Interviewer: What is the target, and where does the binder sit on it?

Designer: It is a DUF3768 domain-containing protein from Cyanophyceae. A 65-residue minibinder is modelled against an exposed strand and the neighbouring helices and loop. Every structure and outcome here is computed, with nothing measured in an experiment.

Interviewer: The target's sequence is: MTNQTEKNSTAQICALNDKFRQTFDAKLGKVVITQVVGCLNTNQLQKLLQAVKQFSDFNENNDPWKEHDMGKIELFDEKFFFKIDYFDRQKYQQGIGSEEPYNVDKTFRVMTIMLASEY

The starting binder's sequence is: SIPLEDSDGLFDFYNALAYEKLSKNYTPEEIDAILESKADGVKADIFKDDKYINLTALIQKVDAL

Backbone model:
Amino acid sequence: MTNQTEKNSTAQICALNDKFRQTFDAKLGKVVITQVVGCLNTNQLQKLLQAVKQFSDFNENNDPWKEHDMGKIELFDEKFFFKIDYFDRQKYQQGIGSEEPYNVDKTFRVMTIMLASEY
Amino acid sequence: SIPLEDSDGLFDFYNALAYEKLSKNYTPEEIDAILESKADGVKADIFKDDKYINLTALIQKVDAL
Repeated sequence: MTNQTEKNSTAQICALNDKFRQTFDAKLGKVVITQVVGCLNTNQLQKLLQAVKQFSDFNENNDPWKEHDMGKIELFDEKFFFKIDYFDRQKYQQGIGSEEPYNVDKTFRVMTIMLASEY
Repeated sequence: SIPLEDSDGLFDFYNALAYEKLSKNYTPEEIDAILESKADGVKADIFKDDKYINLTALIQKVDAL
């Protein structure tokens, strides 16, 4: 893989992750929350989901691979993580990761929203 | 750890989204009847898995109304 090919792939992955996080687009994957997060009241859950969608605090320390696949959110005196995992669309029941995260036709995303302590 | 609310918070989240969508075509009384008829199925989906709740599937149930 050439350096230019890696930059193109990373930019595509980042854009897909941003789109998926910002829209929850079911064509790109699914969003799951842990049961503990599910115990938030409606107002708290709506605020957390909005914070995930609006998250933009990526930098060299927390996002060194520049994919925008993970972030920490502090709300309600708690710490939450979101994390996007890439699965092969044909083999995701076997838990097999995607070899082409930039390729929407071959990749199924799962974004998990959890307490930081659950990670 | 988070102070726990009961699971009715997520069920209330579903109902709020569903009510907003249904309000375009139904009266409040009709909406109440629809939501009551679906309540058990929605709660079953919320508690289907011990660890995770599929939020996408829950939103898709709203979209299908």

How do they meet?

Designer: Binder I53, L55 and T56 form backbone hydrogen bonds along the target strand at I33 and V31, while binder Y52 lies over target V32, T34 and T112. From the binder's first helix, F13 nestles among target T42, L45, Q46 and L49. Each variant is compared with the current lead, initially this design.

Interviewer: What happens with K51→R, in the loop before the binder's third helix?

Designer: It gives a predicted loss. The lysine's backbone hydrogen-bonds to that of target Q35, whereas arginine only grazes T34 and Q35. The positive charge is kept, so losing that bond is a plausible cause.

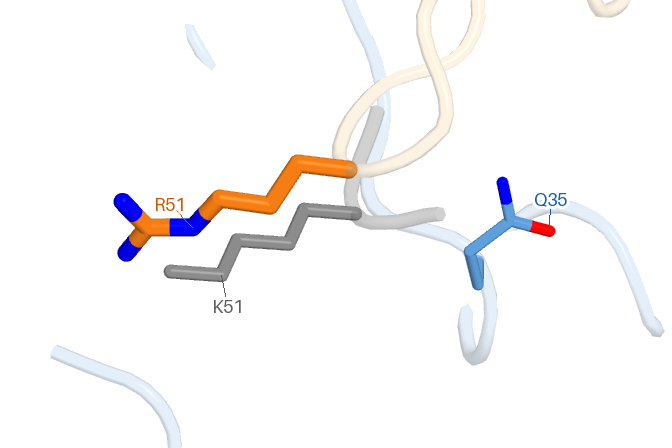
Binder K51→R near target Q35, with the old side chain gray, the new one orange and the target residue blue. In every panel, a dashed line is a polar contact in that particular model; the text counts only contacts that most of the models share.

Interviewer: And D6→I, in the first helix?

Designer: The prediction is essentially unchanged. Aspartate has no lasting partner, while isoleucine meets target Q35, G38 and C39. Meanwhile binder L55 loses touch with target F24, which may offset the added packing. The mutation is not kept.

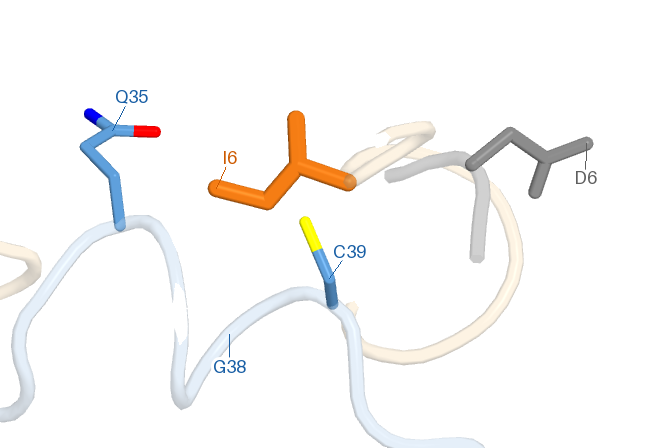
Binder D6→I near target Q35, G38 and C39, with the old binder laid onto the new pose.

Interviewer: What about Y52→E, back in the loop?

Designer: That is a large predicted loss. Tyrosine covers target V32, T34 and T112, and with glutamate the binder cannot be placed reliably. A charged carboxylate is probably a poor substitute for a broad ring lying over valine and threonine methyl groups.

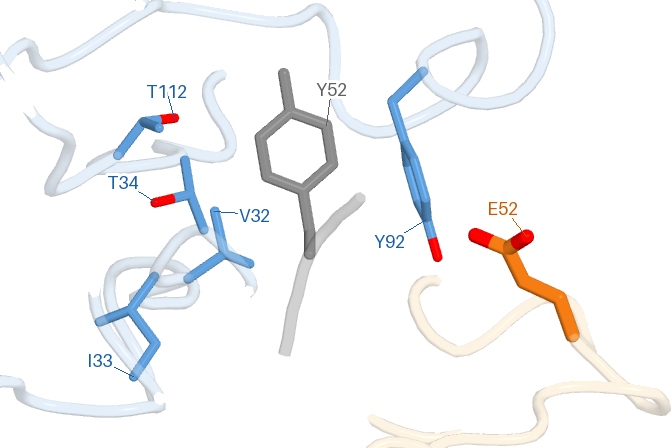
Binder Y52→E near target V32, T34 and T112, with the variant laid onto the earlier pose.

Interviewer: Suppose E5→T, K51→T and T56→Q come together?

Designer: The predicted loss is large. In the current lead, binder E5 and K51 make backbone bonds to target C39 and Q35, and T56 bonds to target V31 while resting against A26 and K30. The variant has no dependable placement, and any of these mutations could be responsible.

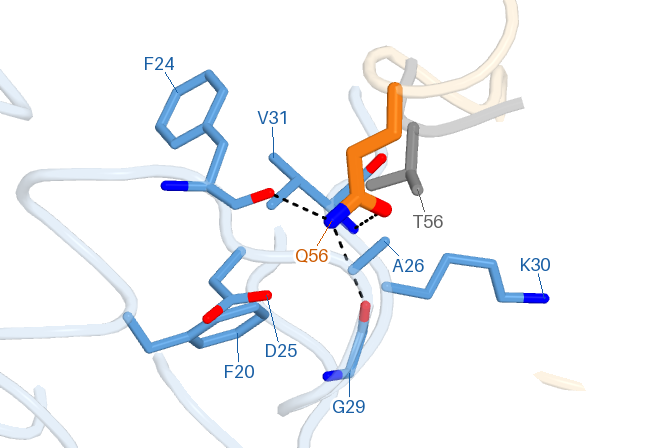
Binder T56→Q near target F24, A26, K30 and V31.

Interviewer: How do D6→N, F13→R and T56→I fare?

Designer: They produce a large predicted loss, leaving the binding arrangement uncertain. Binder D6 has little contact to give up, but arginine brings a charge where F13 meets target L45 and L49. Isoleucine also removes the T56 hydroxyl, which can bond to the backbone of target V31. Either could hurt, though neither is isolated.

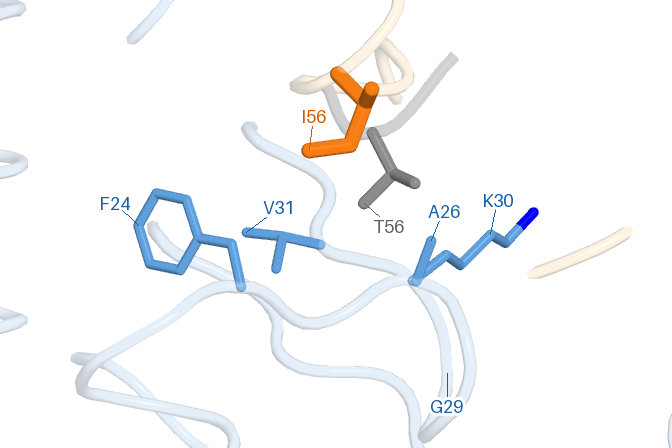
Binder T56→I near target A26, K30 and V31.

Interviewer: What about D6→L, D49→H and Y52→H?

Designer: Together they are about neutral, and are not carried forward. Leucine reaches target G38 and C39, while binder position 49 loses its bond to target Q35 and binder L55 leaves target F24. Histidine at 52 still covers target V32 and T34, though not T112. Compared with glutamate, this suggests that a ring preserves much of tyrosine's role.

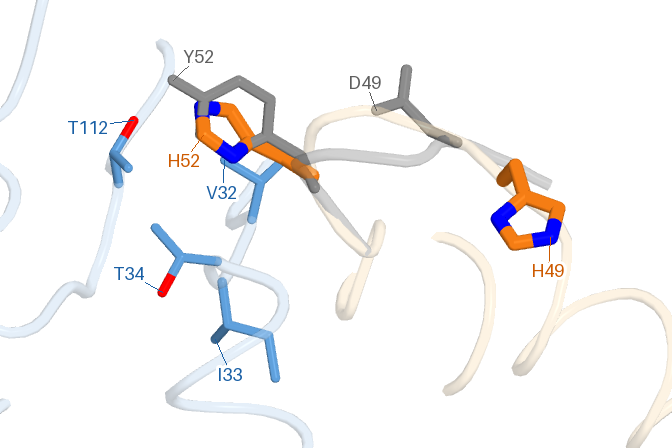
Binder Y52→H and D49→H with target V32, I33, T34 and T112.

Interviewer: And the loop mutation D50→N alone?

Designer: A large predicted loss follows. Aspartate only brushes target Q35, yet the asparagine variant has no trustworthy pose. So faint a contact does not explain the result. The negative charge may matter to the loop's shape or its electrostatic surroundings.

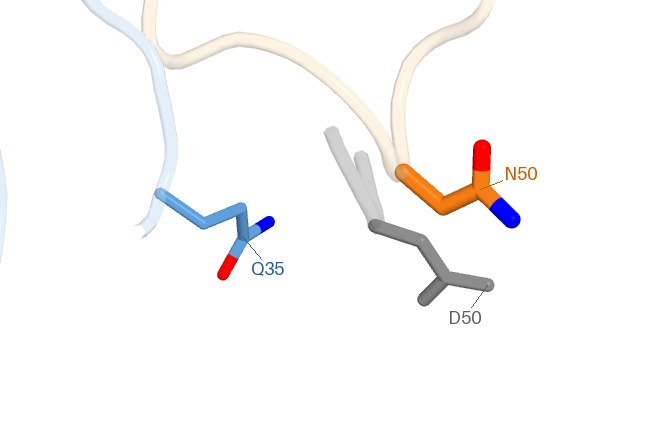
Binder D50→N near target Q35.

Interviewer: What do L4→M, L10→T and F13→Y do in the first helix?

Designer: They bring a large predicted loss. Binder position 4 leaves target C39, position 10 gives up its light contacts, and position 13 leaves the patch around target L45 and L49. The binder shifts, with its K21 and L22 meeting target N61, N62 and P64. New hydroxyls on a greasy helix face may be unwelcome, but no single mutation can be blamed.

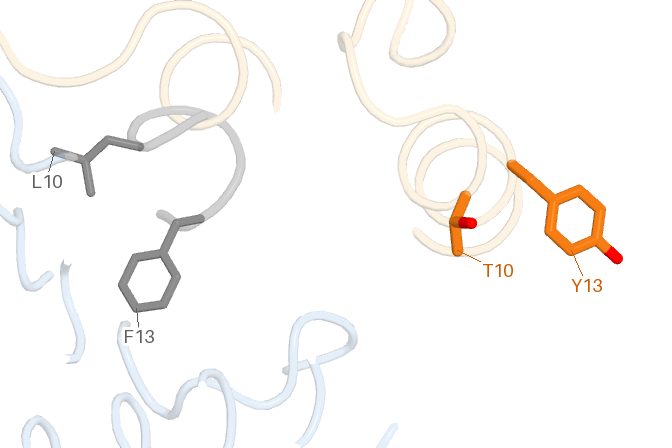
Binder F13→Y and L10→T, with the old binder laid onto the new pose.

Interviewer: How about E5→F, D50→E and T56→M?

Designer: This variant shows a large predicted loss and cannot be positioned with confidence. Binder E5 originally lies against target L40 and N41, and D50 skims target Q35. Methionine lacks the hydroxyl that T56 offers target V31, which is one possible cause among the combined changes.

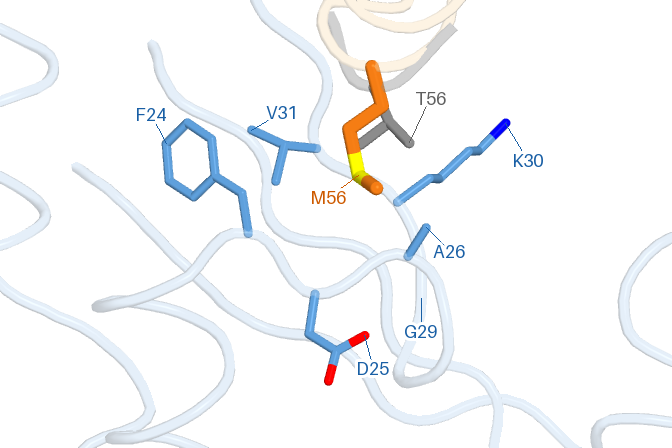
Binder T56→M near target F24, A26, K30 and V31.

Interviewer: And P3→S, L4→I and N54→D?

Designer: Again the predicted loss is large, and the pose is unresolved. Beforehand, binder P3 has no regular partner, L4 touches target C39, and N54 lightly meets target K30, V31 and V32. Altered backbone preferences or a new charge beside the strand could matter, but the contacts do not settle it.

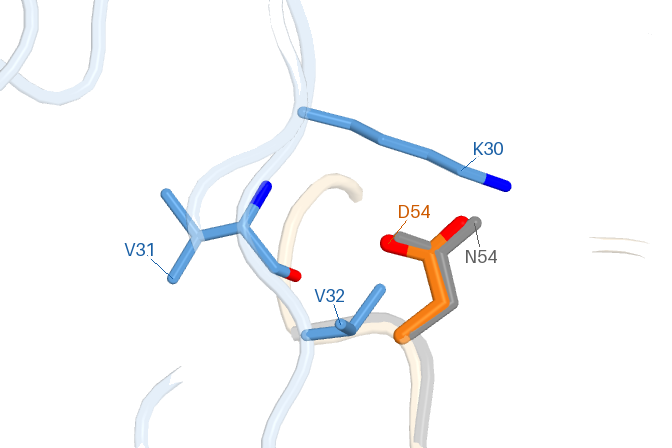
Binder N54→D near target K30, V31 and V32.

Interviewer: What does I53→N do beside the target strand?

Designer: It yields a predicted gain and becomes the current lead. Asparagine keeps the backbone bond to target I33 but gives up isoleucine's packing against I33 and Q35. Elsewhere, binder L10 gains a backbone bond to target G38 and binder I59 meets target F24, while binder G9 loses its bond to target T42. The benefit may come from this resettling of the interface.

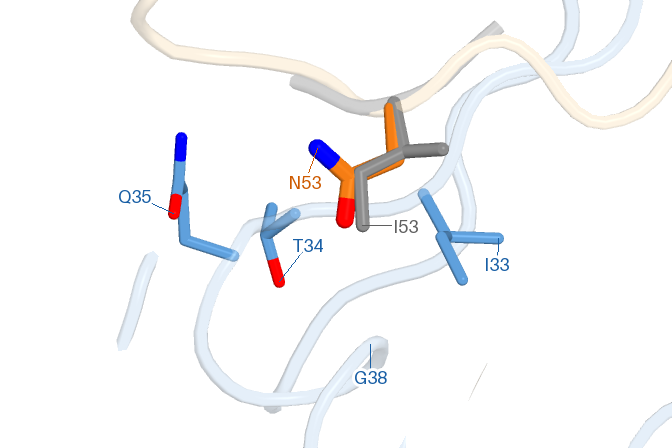
Binder I53→N near target I33, T34, Q35 and G38.

Interviewer: From there, what about D6→I, N53→I and I59→F?

Designer: The result is a predicted loss, so N53 stays. Isoleucine at 53 recovers its packing with target I33 and Q35, binder I6 finds no stable partner, and binder F59 meets target F24 as I59 does. Binder L55 trades target F24 for I33. Binder L10 loses both its contact with target I33 and its bond to G38, which may explain the decline.

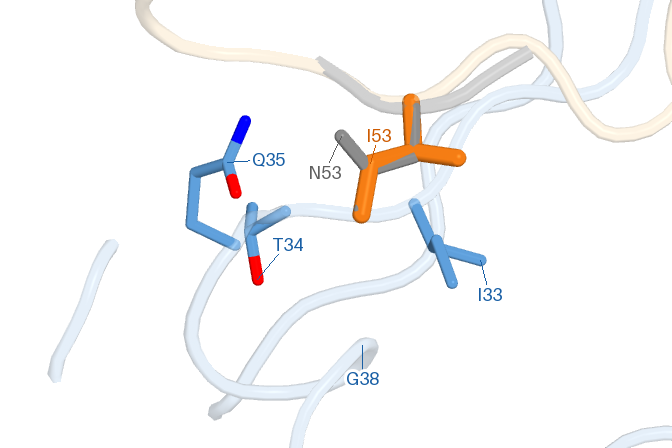
Binder N53→I near target I33, T34, Q35 and G38.

Interviewer: And D6→I and N53→I with L10→I instead?

Designer: That combination is a predicted gain, and all three mutations enter the current lead. Binder I10 keeps leucine's contact with target I33 and its backbone bond to G38, and also presses against G38. Glycine has no side chain, so it may leave room for isoleucine's branch close to the backbone. Binder I6 only grazes target C39, and I53 again meets target I33 and Q35.

Binder I46, D49 and K51 gain bonds to target Q35 as D50 loses its own, and packing with target T42 and F24 recedes. Comparison with the previous variant points toward I10, though position 59 differs too.

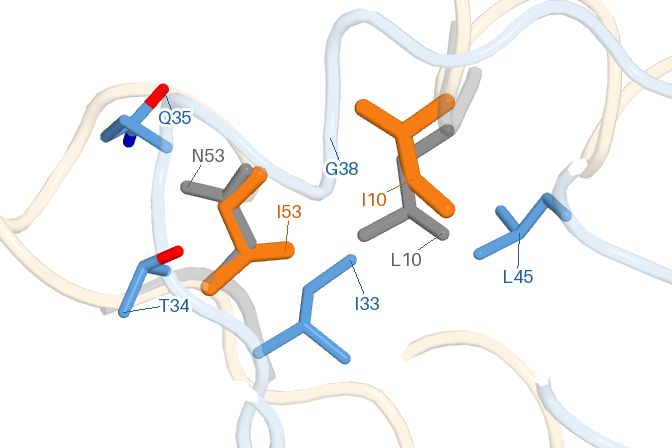
Binder N53→I and L10→I near target I33, Q35, G38 and L45.

Interviewer: What comes of F11→M, K24→P and I59→F?

Designer: A predicted gain makes this the current lead. Binder positions 11 and 24 have no persistent target contact before or after. In the third helix, F59 rests against target F24, which I59 scarcely reaches in the preceding lead. Binder I2 moves from target E78 to Q35, and binder I6 gains target Q35 and G38, while binder I10 loses its I33 contact and G38 bond.

Pairing aromatic rings is an attractive explanation, but F59 also appears in a losing variant. Its value may depend on context, and the other mutations could act through the binder's fold.

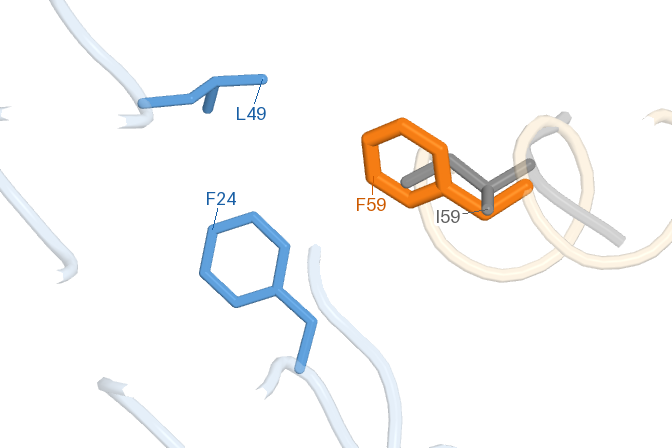
Binder I59→F near target F24 and L49.

Interviewer: What about I46→V, in the second helix?

Designer: The prediction stays about level, and I46 is retained. Neither residue keeps a hold on the target in this background, so trimming one carbon probably changes little at the interface.

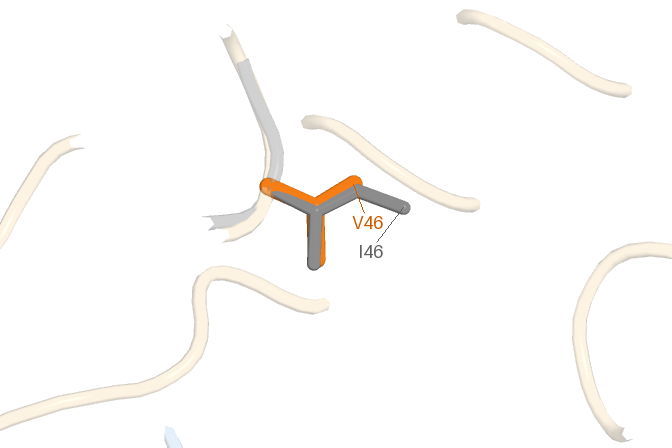
The binder mutation I46→V.

Interviewer: How do P3→R, D12→L and T56→R turn out?

Designer: They cause a large predicted loss, with no reliable docking. Binder P3 and D12 have only glancing contacts, with target Q35 and T42, whereas T56 fits closely against target A26, K30 and V31. Long, charged arginine seems ill suited there, although the variant also becomes considerably more positive overall.

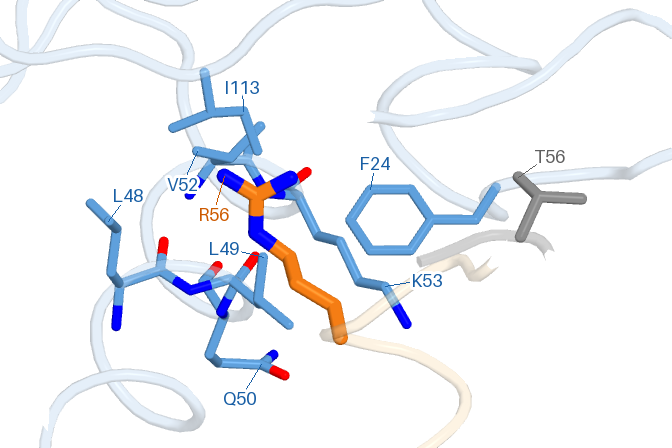
Binder T56→R near target F24, L49, V52 and K53, with the variant laid onto the earlier pose.

Interviewer: And I2→L, I6→M and K51→N?

Designer: These amount to a predicted loss. Binder position 2 leaves target Q35 for E78 and L115, and methionine at 6 keeps target C39 but loses Q35 and G38. Position 51 remains marginal. New contacts appear, including binder S7 with target N41 and the restored bond from binder I10 to target G38, but perhaps they cannot make up for the lost packing.

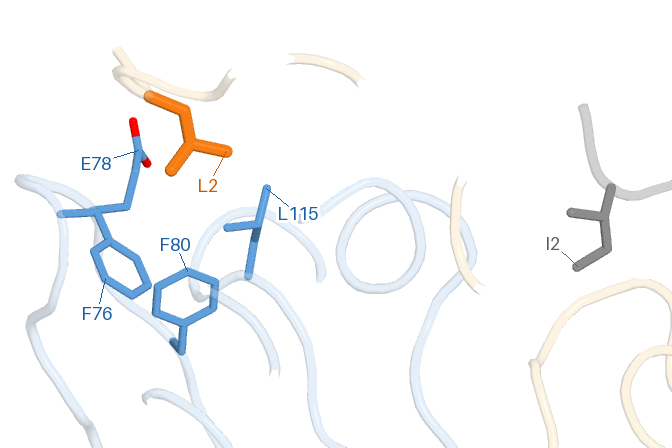
Binder I2→L near target F76, E78, F80 and L115, with the old binder laid onto the new pose.

Interviewer: What about I2→Q, P3→D and T56→V?

Designer: Here the predicted loss is large. Binder positions 2 and 3 disengage from target Q35, and binder I6 leaves target G38. Valine resembles threonine in shape and still sits against target A26, K30 and V31, but the hydrogen bonding to V31 disappears. That suggests the hydroxyl matters, although the more polar binder tip may share the blame.

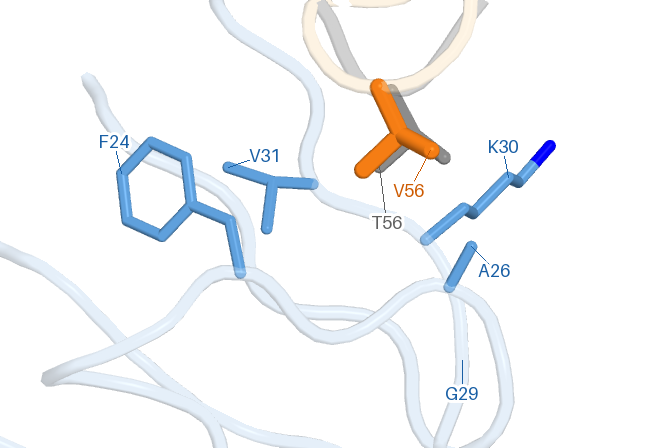
Binder T56→V near target A26, K30 and V31.

Interviewer: And D50→E by itself?

Designer: There is no appreciable predicted change, so D50 stays. Both residues make a backbone-mediated hydrogen bond with target Q35. Set beside the asparagine result, this hints that charge matters more than length, though the two mutations sit in different backgrounds.

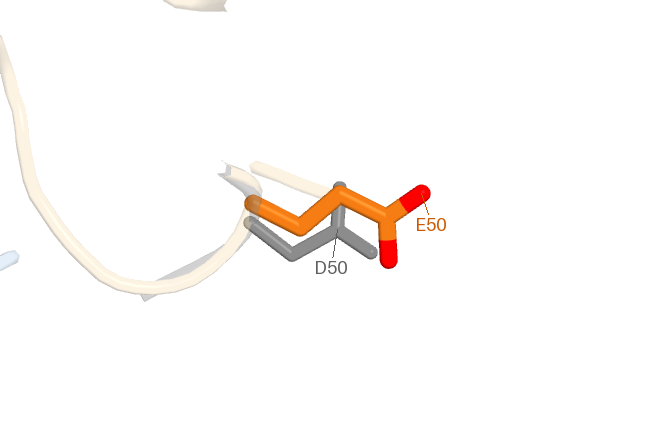
The binder mutation D50→E.

Interviewer: Which design ranks best overall?

Designer: The one carrying D6→I, L10→I, F11→M, K24→P and I59→F, with position 53 back at isoleucine. It shows a large predicted gain over the start, and its interface is modelled with confidence.

Its sequence is: SIPLEISDGIMDFYNALAYEKLSPNYTPEEIDAILESKADGVKADIFKDDKYINLTALFQKVDAL

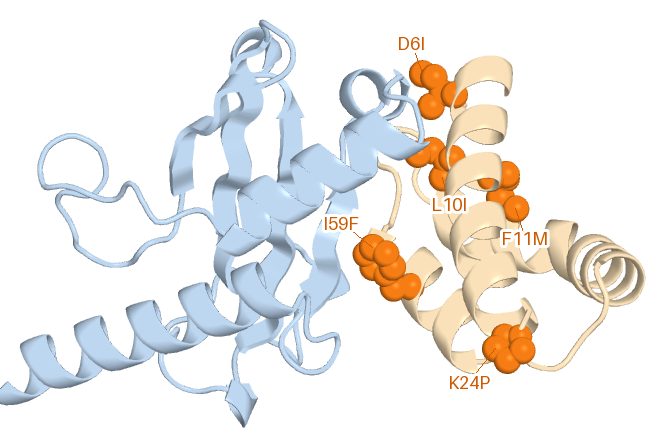
The whole final complex, with the target pale blue, the binder pale orange and side chains that differ from the start as orange spheres.

Interviewer: So what does this target want from a binder?

Designer: The predictions favor backbone pairing with target V31 and I33, supplied by binder positions 53, 55 and 56, with nonpolar packing around it. That means a ring at binder 52 over target V32 and T34, phenylalanine at 13 against target L45 and L49, and leucine at 55 against target V31, I33 and L49. Position 53 keeps its backbone bond as either isoleucine or asparagine. Threonine is the safest choice at 56: every variant replacing it shows a large predicted loss, though always alongside other mutations.

In combination, the predictions also favor isoleucines at binder 2, 6 and 10, near the target stretch from Q35 to C39, and phenylalanine at 59 against target F24. They argue for keeping an acidic residue at binder 50, and against glutamate at 52, arginine at 51 and, less certainly, more polar side chains at 10 and 13.